The starting design is a 67-residue minibinder against ferrous iron transport protein A from Bacteroidota. Its third strand pairs with a target strand through backbone hydrogen bonds, while its second helix lies across the neighbouring sheet and loops.

Target sequence: MRHSKKIQLMNLSELEIGESGTITAFTDQHMSIKLMEMGCLPGEEVRLDQIAPLGDPIAITVSGYKLSLRKTEAATILLKSN

Starting design: DAERGKRLLERLFGEAGFEALRAAEVEEHTWEVVVRLPSGPRTHRFNAATDDEIREIAEFIVWRIRQ

Computed backbone of the complex, before any changes:
């Protein structure tokens, strides 16, 4: 179902390993401050690198950094397909 | 606190066999650790408000490095 060329918005927690998207917006104002401090900025490309064995946390690459996020944090980041 | 979290990160990476070149709380509850790898220094960032959360994320980073 995923990997469609559709331009529908999705959140970061919905990526599969190896997928990328461009950050467009955030759904949680408080969380967005912390996410931007870690390098998750609108316009930046994010790639899902790995998922922990229990499904949480996840590891992403954005702005040249490796970030570890909880699924609840990732779910607040809206993406558009590239 | 920032100093305790720093020492915890240094200990966790050291026990795993890695050198933490830098470990710091760069903003409130936002952590940065730079780990020496054969490919060069690798920067990791994460949010953690407690020592338990720091431990969980550090163990995940170690697990990722070893993959």
């Amino acid at each position: 179902m995923r990997h469609s060329k559709k331009i529908q918005l999705m959140n970061l927690s919905e990526l599969e390993i190896g997928e990328s998207g461009t950050i467009t917006a955030f759904t949680d104002q408080h969380m967005s401050i912390k996410l931007m401090e870690m390098g998750c900025l609108p316009g930046e490309e994010v790639r899902l690198d790995q998922i922990a064995p229990l499904g949480d946390p996840i590891a992403i690459t954005v702005s040249g950094y490796k970030l570890s996020l909880r699924k609840t944090e990732a779910a607040t980041i809206l993406l558009k397909s590239n | 606190d920032a100093e305790r979290g720093k020492r915890l990160l240094e200990r966790l990476f050291g026990e795993a066999g890695f050198e933490a070149l830098r470990a710091a709380e760069v903003e409130e509850h936002t952590w940065e650790v730079v780990v020496r790898l054969p490919s060069g220094p690798r920067t990791h960032r994460f949010n953690a408000a407690t020592d338990d959360e720091i431990r969980e994320i550090a163990e995940f980073i170690v697990w990722r490095i070893r993959q």

All structures and binding effects described here are computed predictions, not experimental observations. Each step mutates the working design, meaning the best variant so far, and a mutation is carried forward only where stated.

## Step 1: R64Y

Problem: In the second helix, binder Arg64 forms a salt bridge with target Asp49, hydrogen-bonds to Gln50, touches Ala59 and lies near Lys66. How does tyrosine compare?

Solution: R64Y outperforms the start in silico and is kept. Tyrosine contacts the same residues and hydrogen-bonds to Lys66. Removing a positive charge beside that lysine may explain the gain.

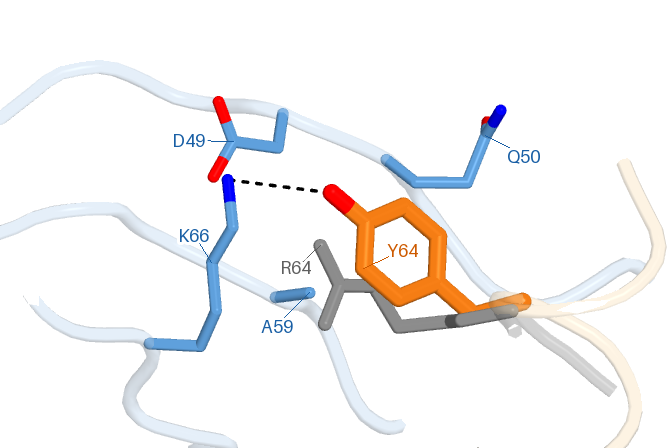
R64Y with target Asp49, Gln50, Ala59 and Lys66, showing the old side chain in gray, the new in orange and target residues in blue. These views use one predicted model apiece and draw its polar contacts as dashes; the text goes by what most predictions agree on, which may be fewer bonds.

## Step 2: R42Q

Problem: Binder Arg42, on the third strand, rests against target Lys66. What does glutamine do here?

Solution: R42Q is expected to enhance affinity greatly and is carried forward. Glutamine still touches Lys66. A neutral neighbour plausibly suits the lysine better, though the contacts alone do not explain so large an effect.

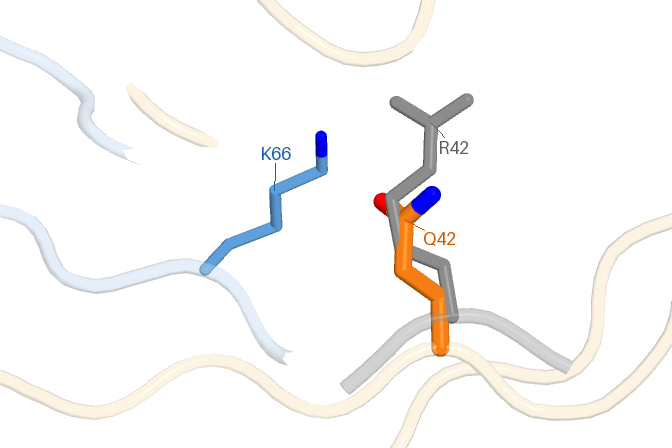
R42Q beside target Lys66.

## Step 3: F60A

Problem: From the second helix, binder Phe60 contacts target Ala52, Pro57, Ile58, Ala59 and Ser68. What follows from substituting alanine?

Solution: F60A is far inferior by the score. Alanine reaches only Pro57, probably leaving this largely nonpolar patch uncovered.

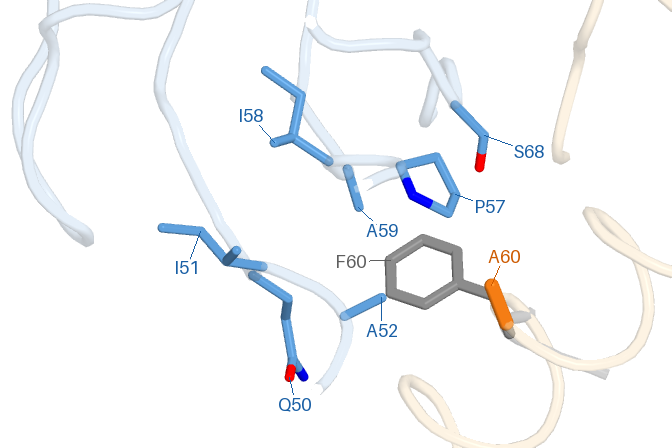
F60A with target Ala52, Pro57, Ile58, Ala59 and Ser68.

## Step 4: W63E

Problem: Binder Trp63, a helical turn further along, lies against target Gln50, Ala52 and Pro53. How does glutamate fare?

Solution: W63E is expected to hurt. Glutamate makes no lasting target contact, suggesting that this surface suits a broad ring better than a charged group.

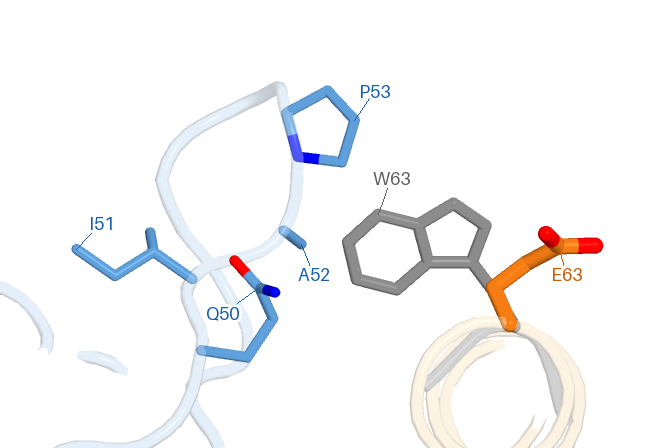
W63E with target Gln50, Ile51, Ala52 and Pro53.

## Step 5: H44Y

Problem: Binder His44, on the third strand, touches target Lys66. What happens with tyrosine?

Solution: By the model, the H44Y variant is much less likely to bind. Tyrosine still touches Lys66, but binder Arg45 loses its hydrogen bond to the backbone of target Glu37. The larger ring may fit poorly, although the contacts leave the cause unclear.

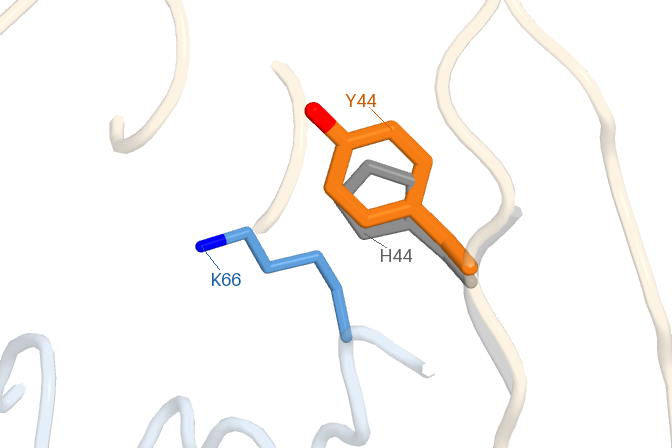
H44Y beside target Lys66.

## Step 6: R45A

Problem: On the same strand, binder Arg45 pairs its backbone with target Lys66 and Ser68, touches Tyr65 and hydrogen-bonds to the Glu37 backbone. What does alanine change?

Solution: R45A is about level by the score. The Glu37 bond disappears, while strand pairing and the Tyr65 contact persist, so this position seems to work mainly through its backbone.

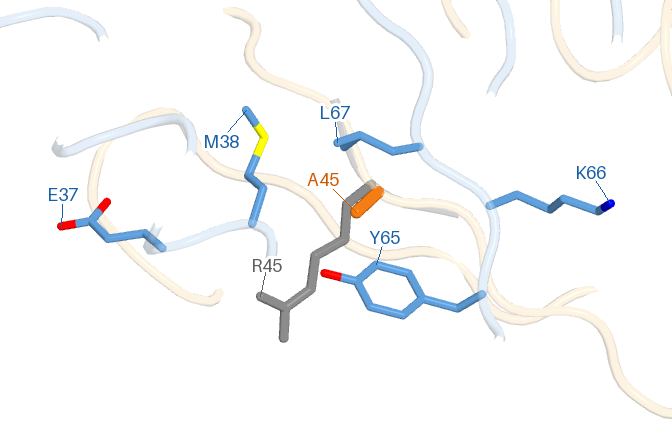
R45A with target Glu37, Tyr65 and Lys66.

## Step 7: F60I

Problem: Binder Phe60 covers the patch around target Ala52, Pro57 and Ala59. How does isoleucine, also hydrophobic, compare?

Solution: F60I underperforms by a wide margin in silico. Only the Pro57 contact survives at this position. Hydrophobicity is apparently insufficient without the ring's reach and shape.

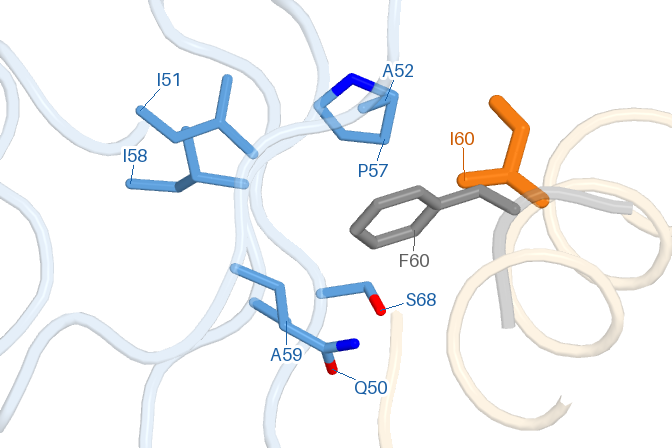
F60I with target Ala52, Pro57, Ala59 and Ser68.

## Step 8: N47E

Problem: Binder Asn47, on the third strand, grazes target Lys34, Met38 and Glu73. What is the effect of glutamate?

Solution: N47E is expected to reduce affinity. Glutamate sits more closely against Lys34 and Met38 but brings negative charge near Glu73, and that repulsion may outweigh the added contact.

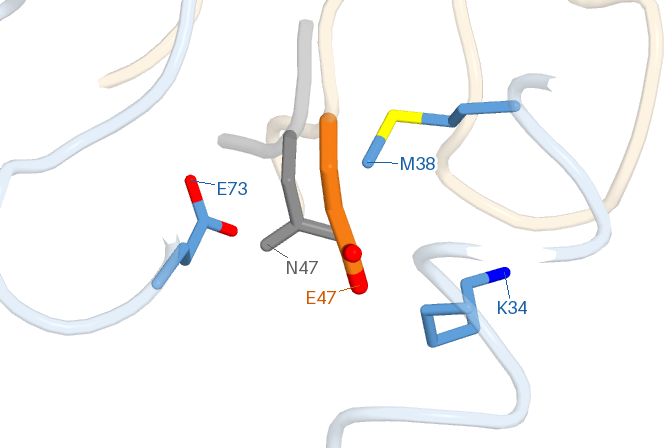
N47E with target Lys34, Met38 and Glu73.

## Step 9: W63L

Problem: Binder Trp63 spans target Gln50, Ala52 and Pro53. What if leucine takes its place?

Solution: The model rates the W63L variant far less likely to bind. Leucine has no persistent target contact, despite a new hydrogen bond nearby between binder Gln67 and target Gln50. Like glutamate, it probably lacks tryptophan's reach.

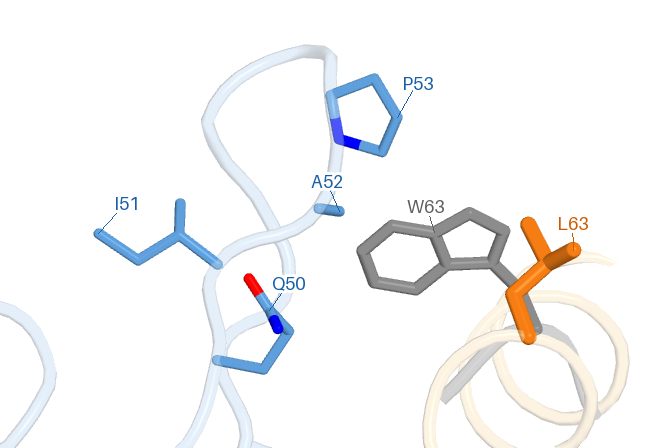
W63L with target Gln50, Ile51, Ala52 and Pro53.

## Step 10: Y64N

Problem: Binder Tyr64 hydrogen-bonds to target Asp49 and Lys66 and touches Gln50 and Ala59. How does asparagine fare?

Solution: Predicted binding is about unchanged by Y64N, so tyrosine stays. Asparagine contacts only Gln50, which suggests that step 1 owes more to removing arginine than to adding a ring.

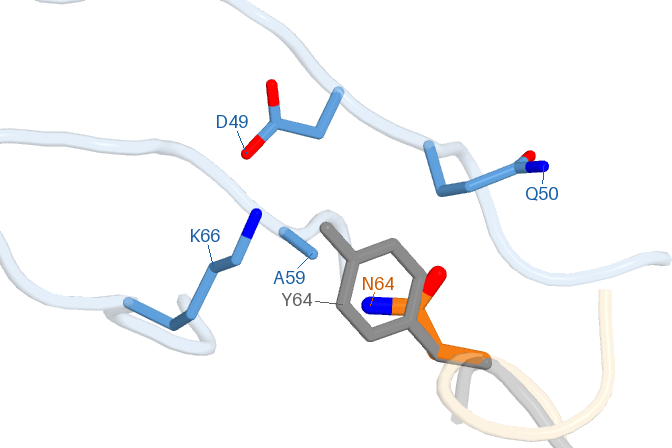
Y64N with target Asp49, Gln50, Ala59 and Lys66.

## Step 11: T30I

Problem: Binder Thr30, on the second strand, makes glancing contact with target Lys34 and Met38. What does isoleucine do?

Solution: T30I is expected to help and joins the working design. Isoleucine settles against target Lys34, Glu37 and Met38, while binder Asn47 gains a hydrogen bond to target Glu73. Better nonpolar packing against the target helix is a likely reason.

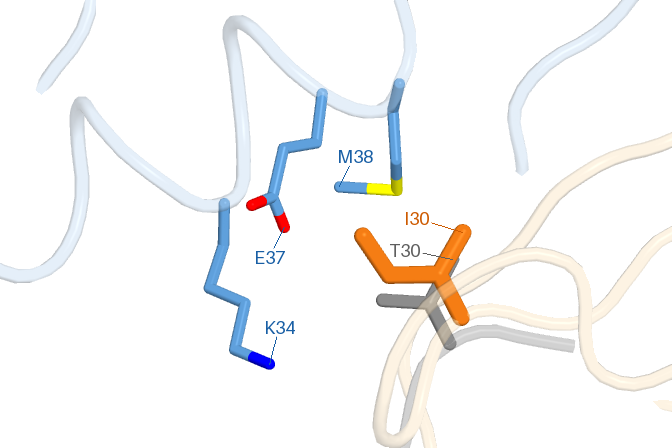
T30I with target Lys34, Glu37 and Met38.

## Step 12: E27A

Problem: Binder Glu27, on the first strand, touches the similarly charged target Glu37. What comes of substituting alanine?

Solution: E27A roughly ties with the working design in silico. Alanine only brushes Glu37, so lost contact may offset any relief from repulsion.

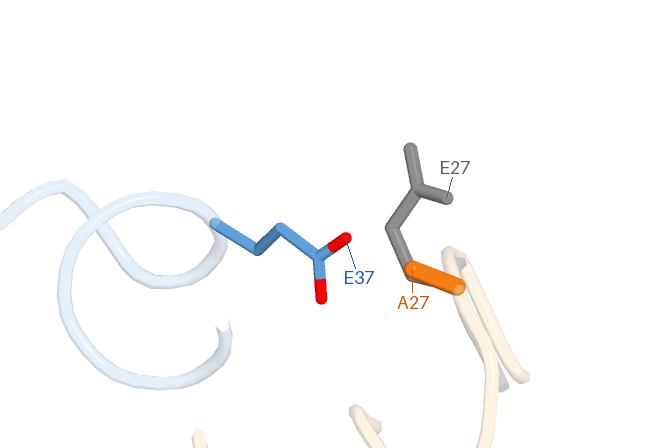
E27A beside target Glu37.

## Step 13: Y64P

Problem: Binder Tyr64 now touches target Asp49, Gln50 and Ala59 and hydrogen-bonds to Lys66. How does proline compare?

Solution: A large drop in affinity is expected from Y64P. Proline contacts only Gln50, and binder Trp63 loses target Gln50, Ile51 and Ala52. Since asparagine is tolerated here, the likely cause is proline distorting the helix and displacing the tryptophan.

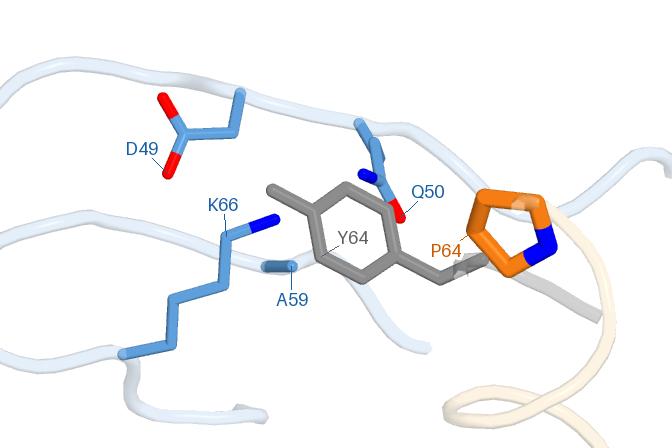
Y64P with target Asp49, Gln50, Ala59 and Lys66.

## Step 14: F46W

Problem: Binder Phe46, on the third strand, meets target Ser68. What happens with tryptophan?

Solution: F46W is about equivalent by the score. Tryptophan also meets Ser68 but finds no new partner, so its extra bulk seems to add little.

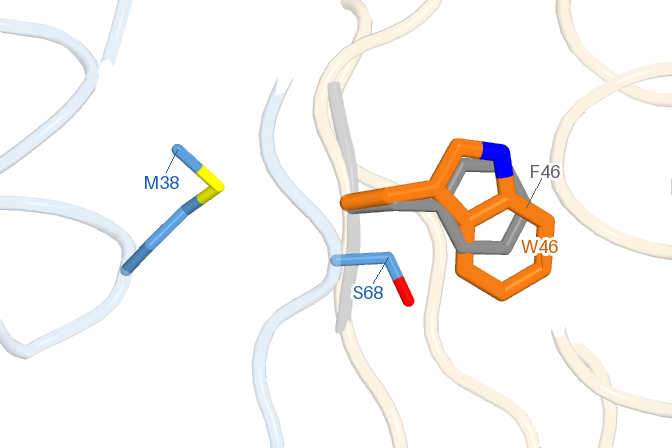
F46W with target Met38 and Ser68.

## Step 15: E53Q

Problem: Binder Glu53, in the second helix, is only just in contact with target Arg70. What does neutral glutamine change?

Solution: E53Q is expected neither to help nor to hurt. The contact remains marginal, which may be why the charge matters little.

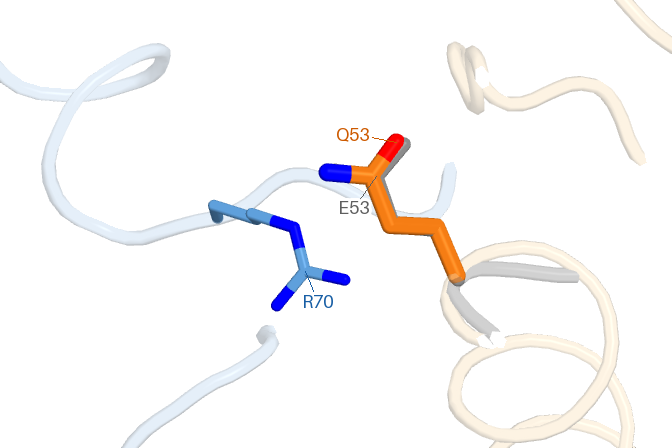
E53Q beside target Arg70.

## Step 16: I57Q

Problem: Binder Ile57, in the same helix, leans on target Pro57 and Arg70. How does glutamine fare?

Solution: In silico, I57Q underperforms severely. Glutamine trades those contacts for a hydrogen bond to target Ser68, while binder Phe46 loses Ser68 and binder Glu56 loses its salt bridge to Arg70. A polar group seems a poor substitute for nonpolar packing here.

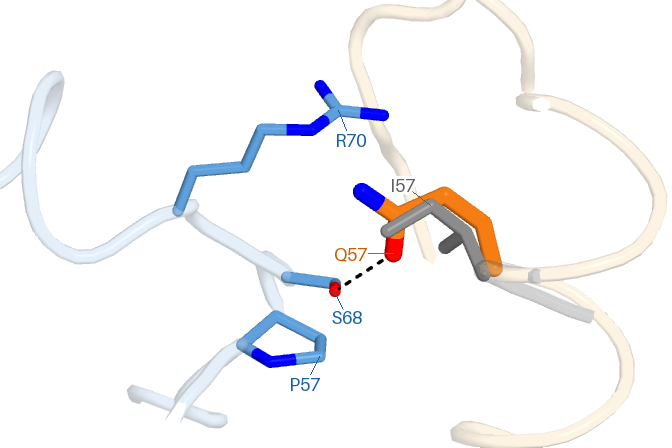
I57Q with target Pro57, Ser68 and Arg70.

## Step 17: F60D

Problem: Binder Phe60 still occupies the patch around target Ala52, Pro57 and Ala59. What is the effect of aspartate?

Solution: F60D is expected to hurt greatly. Aspartate retains only Pro57, binder Ile57 loses that same proline, and target Arg70 switches its salt bridge from binder Glu56 to Glu53. Losing the ring is again the probable cause, perhaps compounded by charge on a nonpolar surface.

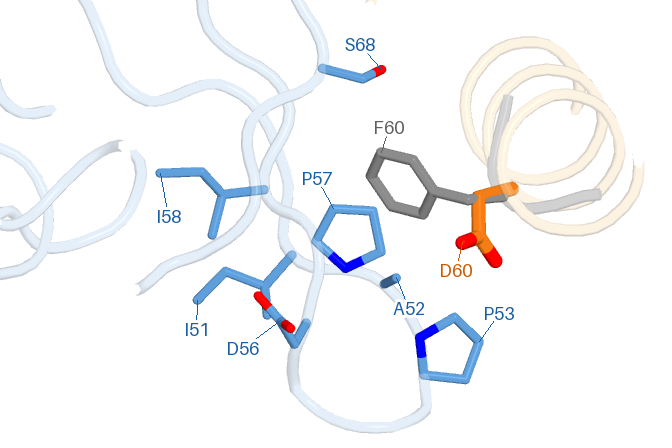
F60D with target Ala52, Asp56, Pro57, Ile58 and Ser68.

## Step 18: E56D

Problem: Binder Glu56, in the second helix, forms a salt bridge with target Arg70. How does the shorter aspartate compare?

Solution: The E56D variant is about as likely to bind, by the model. Aspartate has no stable target contact, suggesting that the bridge contributes little.

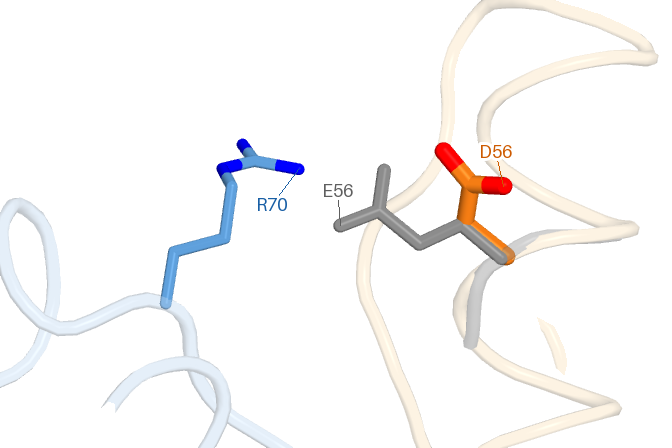
E56D beside target Arg70.

## Step 19: V26I

Problem: Binder Val26, on the first strand, makes no consistent contact with the target. What does isoleucine do?

Solution: V26I is superior by the score and is kept. Isoleucine only skims target Glu37, but binder Arg45 now touches target Met38 and hydrogen-bonds to its backbone. The benefit may be indirect, through a small shift in how the binder sits.

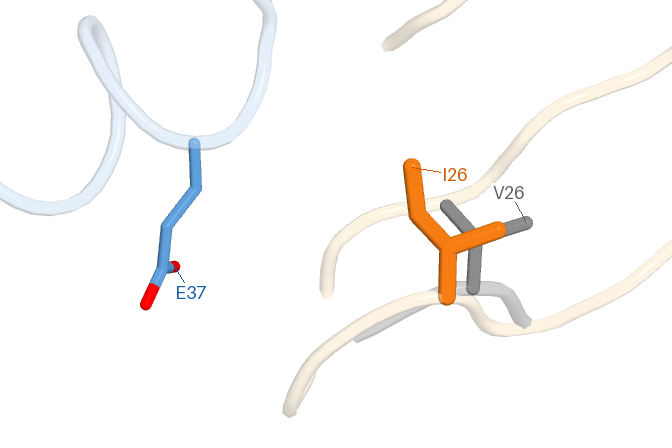
V26I beside target Glu37.

## What the target wants

The best design combines R64Y+R42Q+T30I+V26I. It far outperforms the start in silico, and its interface is predicted with confidence.

Final design: DAERGKRLLERLFGEAGFEALRAAEIEEHIWEVVVRLPSGPQTHRFNAATDDEIREIAEFIVWYIRQ

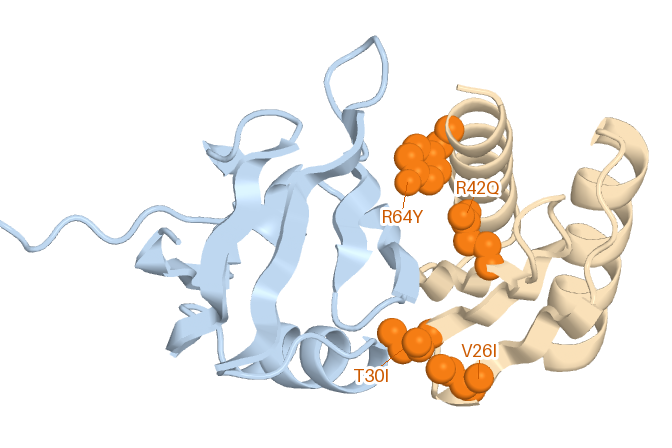
The final complex, with the target pale blue, the binder pale orange and side chains that differ from the start as orange spheres.

The predictions favor a binder that pairs the backbone of Thr43 and Arg45 with target Lys66 and Ser68 and presents large nonpolar side chains from its helix. Binder Ile57 sits on target Pro57, Phe60 covers the adjoining patch, and Trp63 spans target Gln50 to Pro53. Around this core, they favor neutral residues over arginine at binder positions 42 and 64, isoleucine at 26 and 30, and histidine over tyrosine at 44. Binder positions 27, 45, 46, 53 and 56 each tolerate the one substitution tried.

The predictions argue against smaller side chains at binder positions 60 and 63, even hydrophobic ones, as well as polar glutamine at 57, proline at 64, and negative charge at 47 beside target Glu73.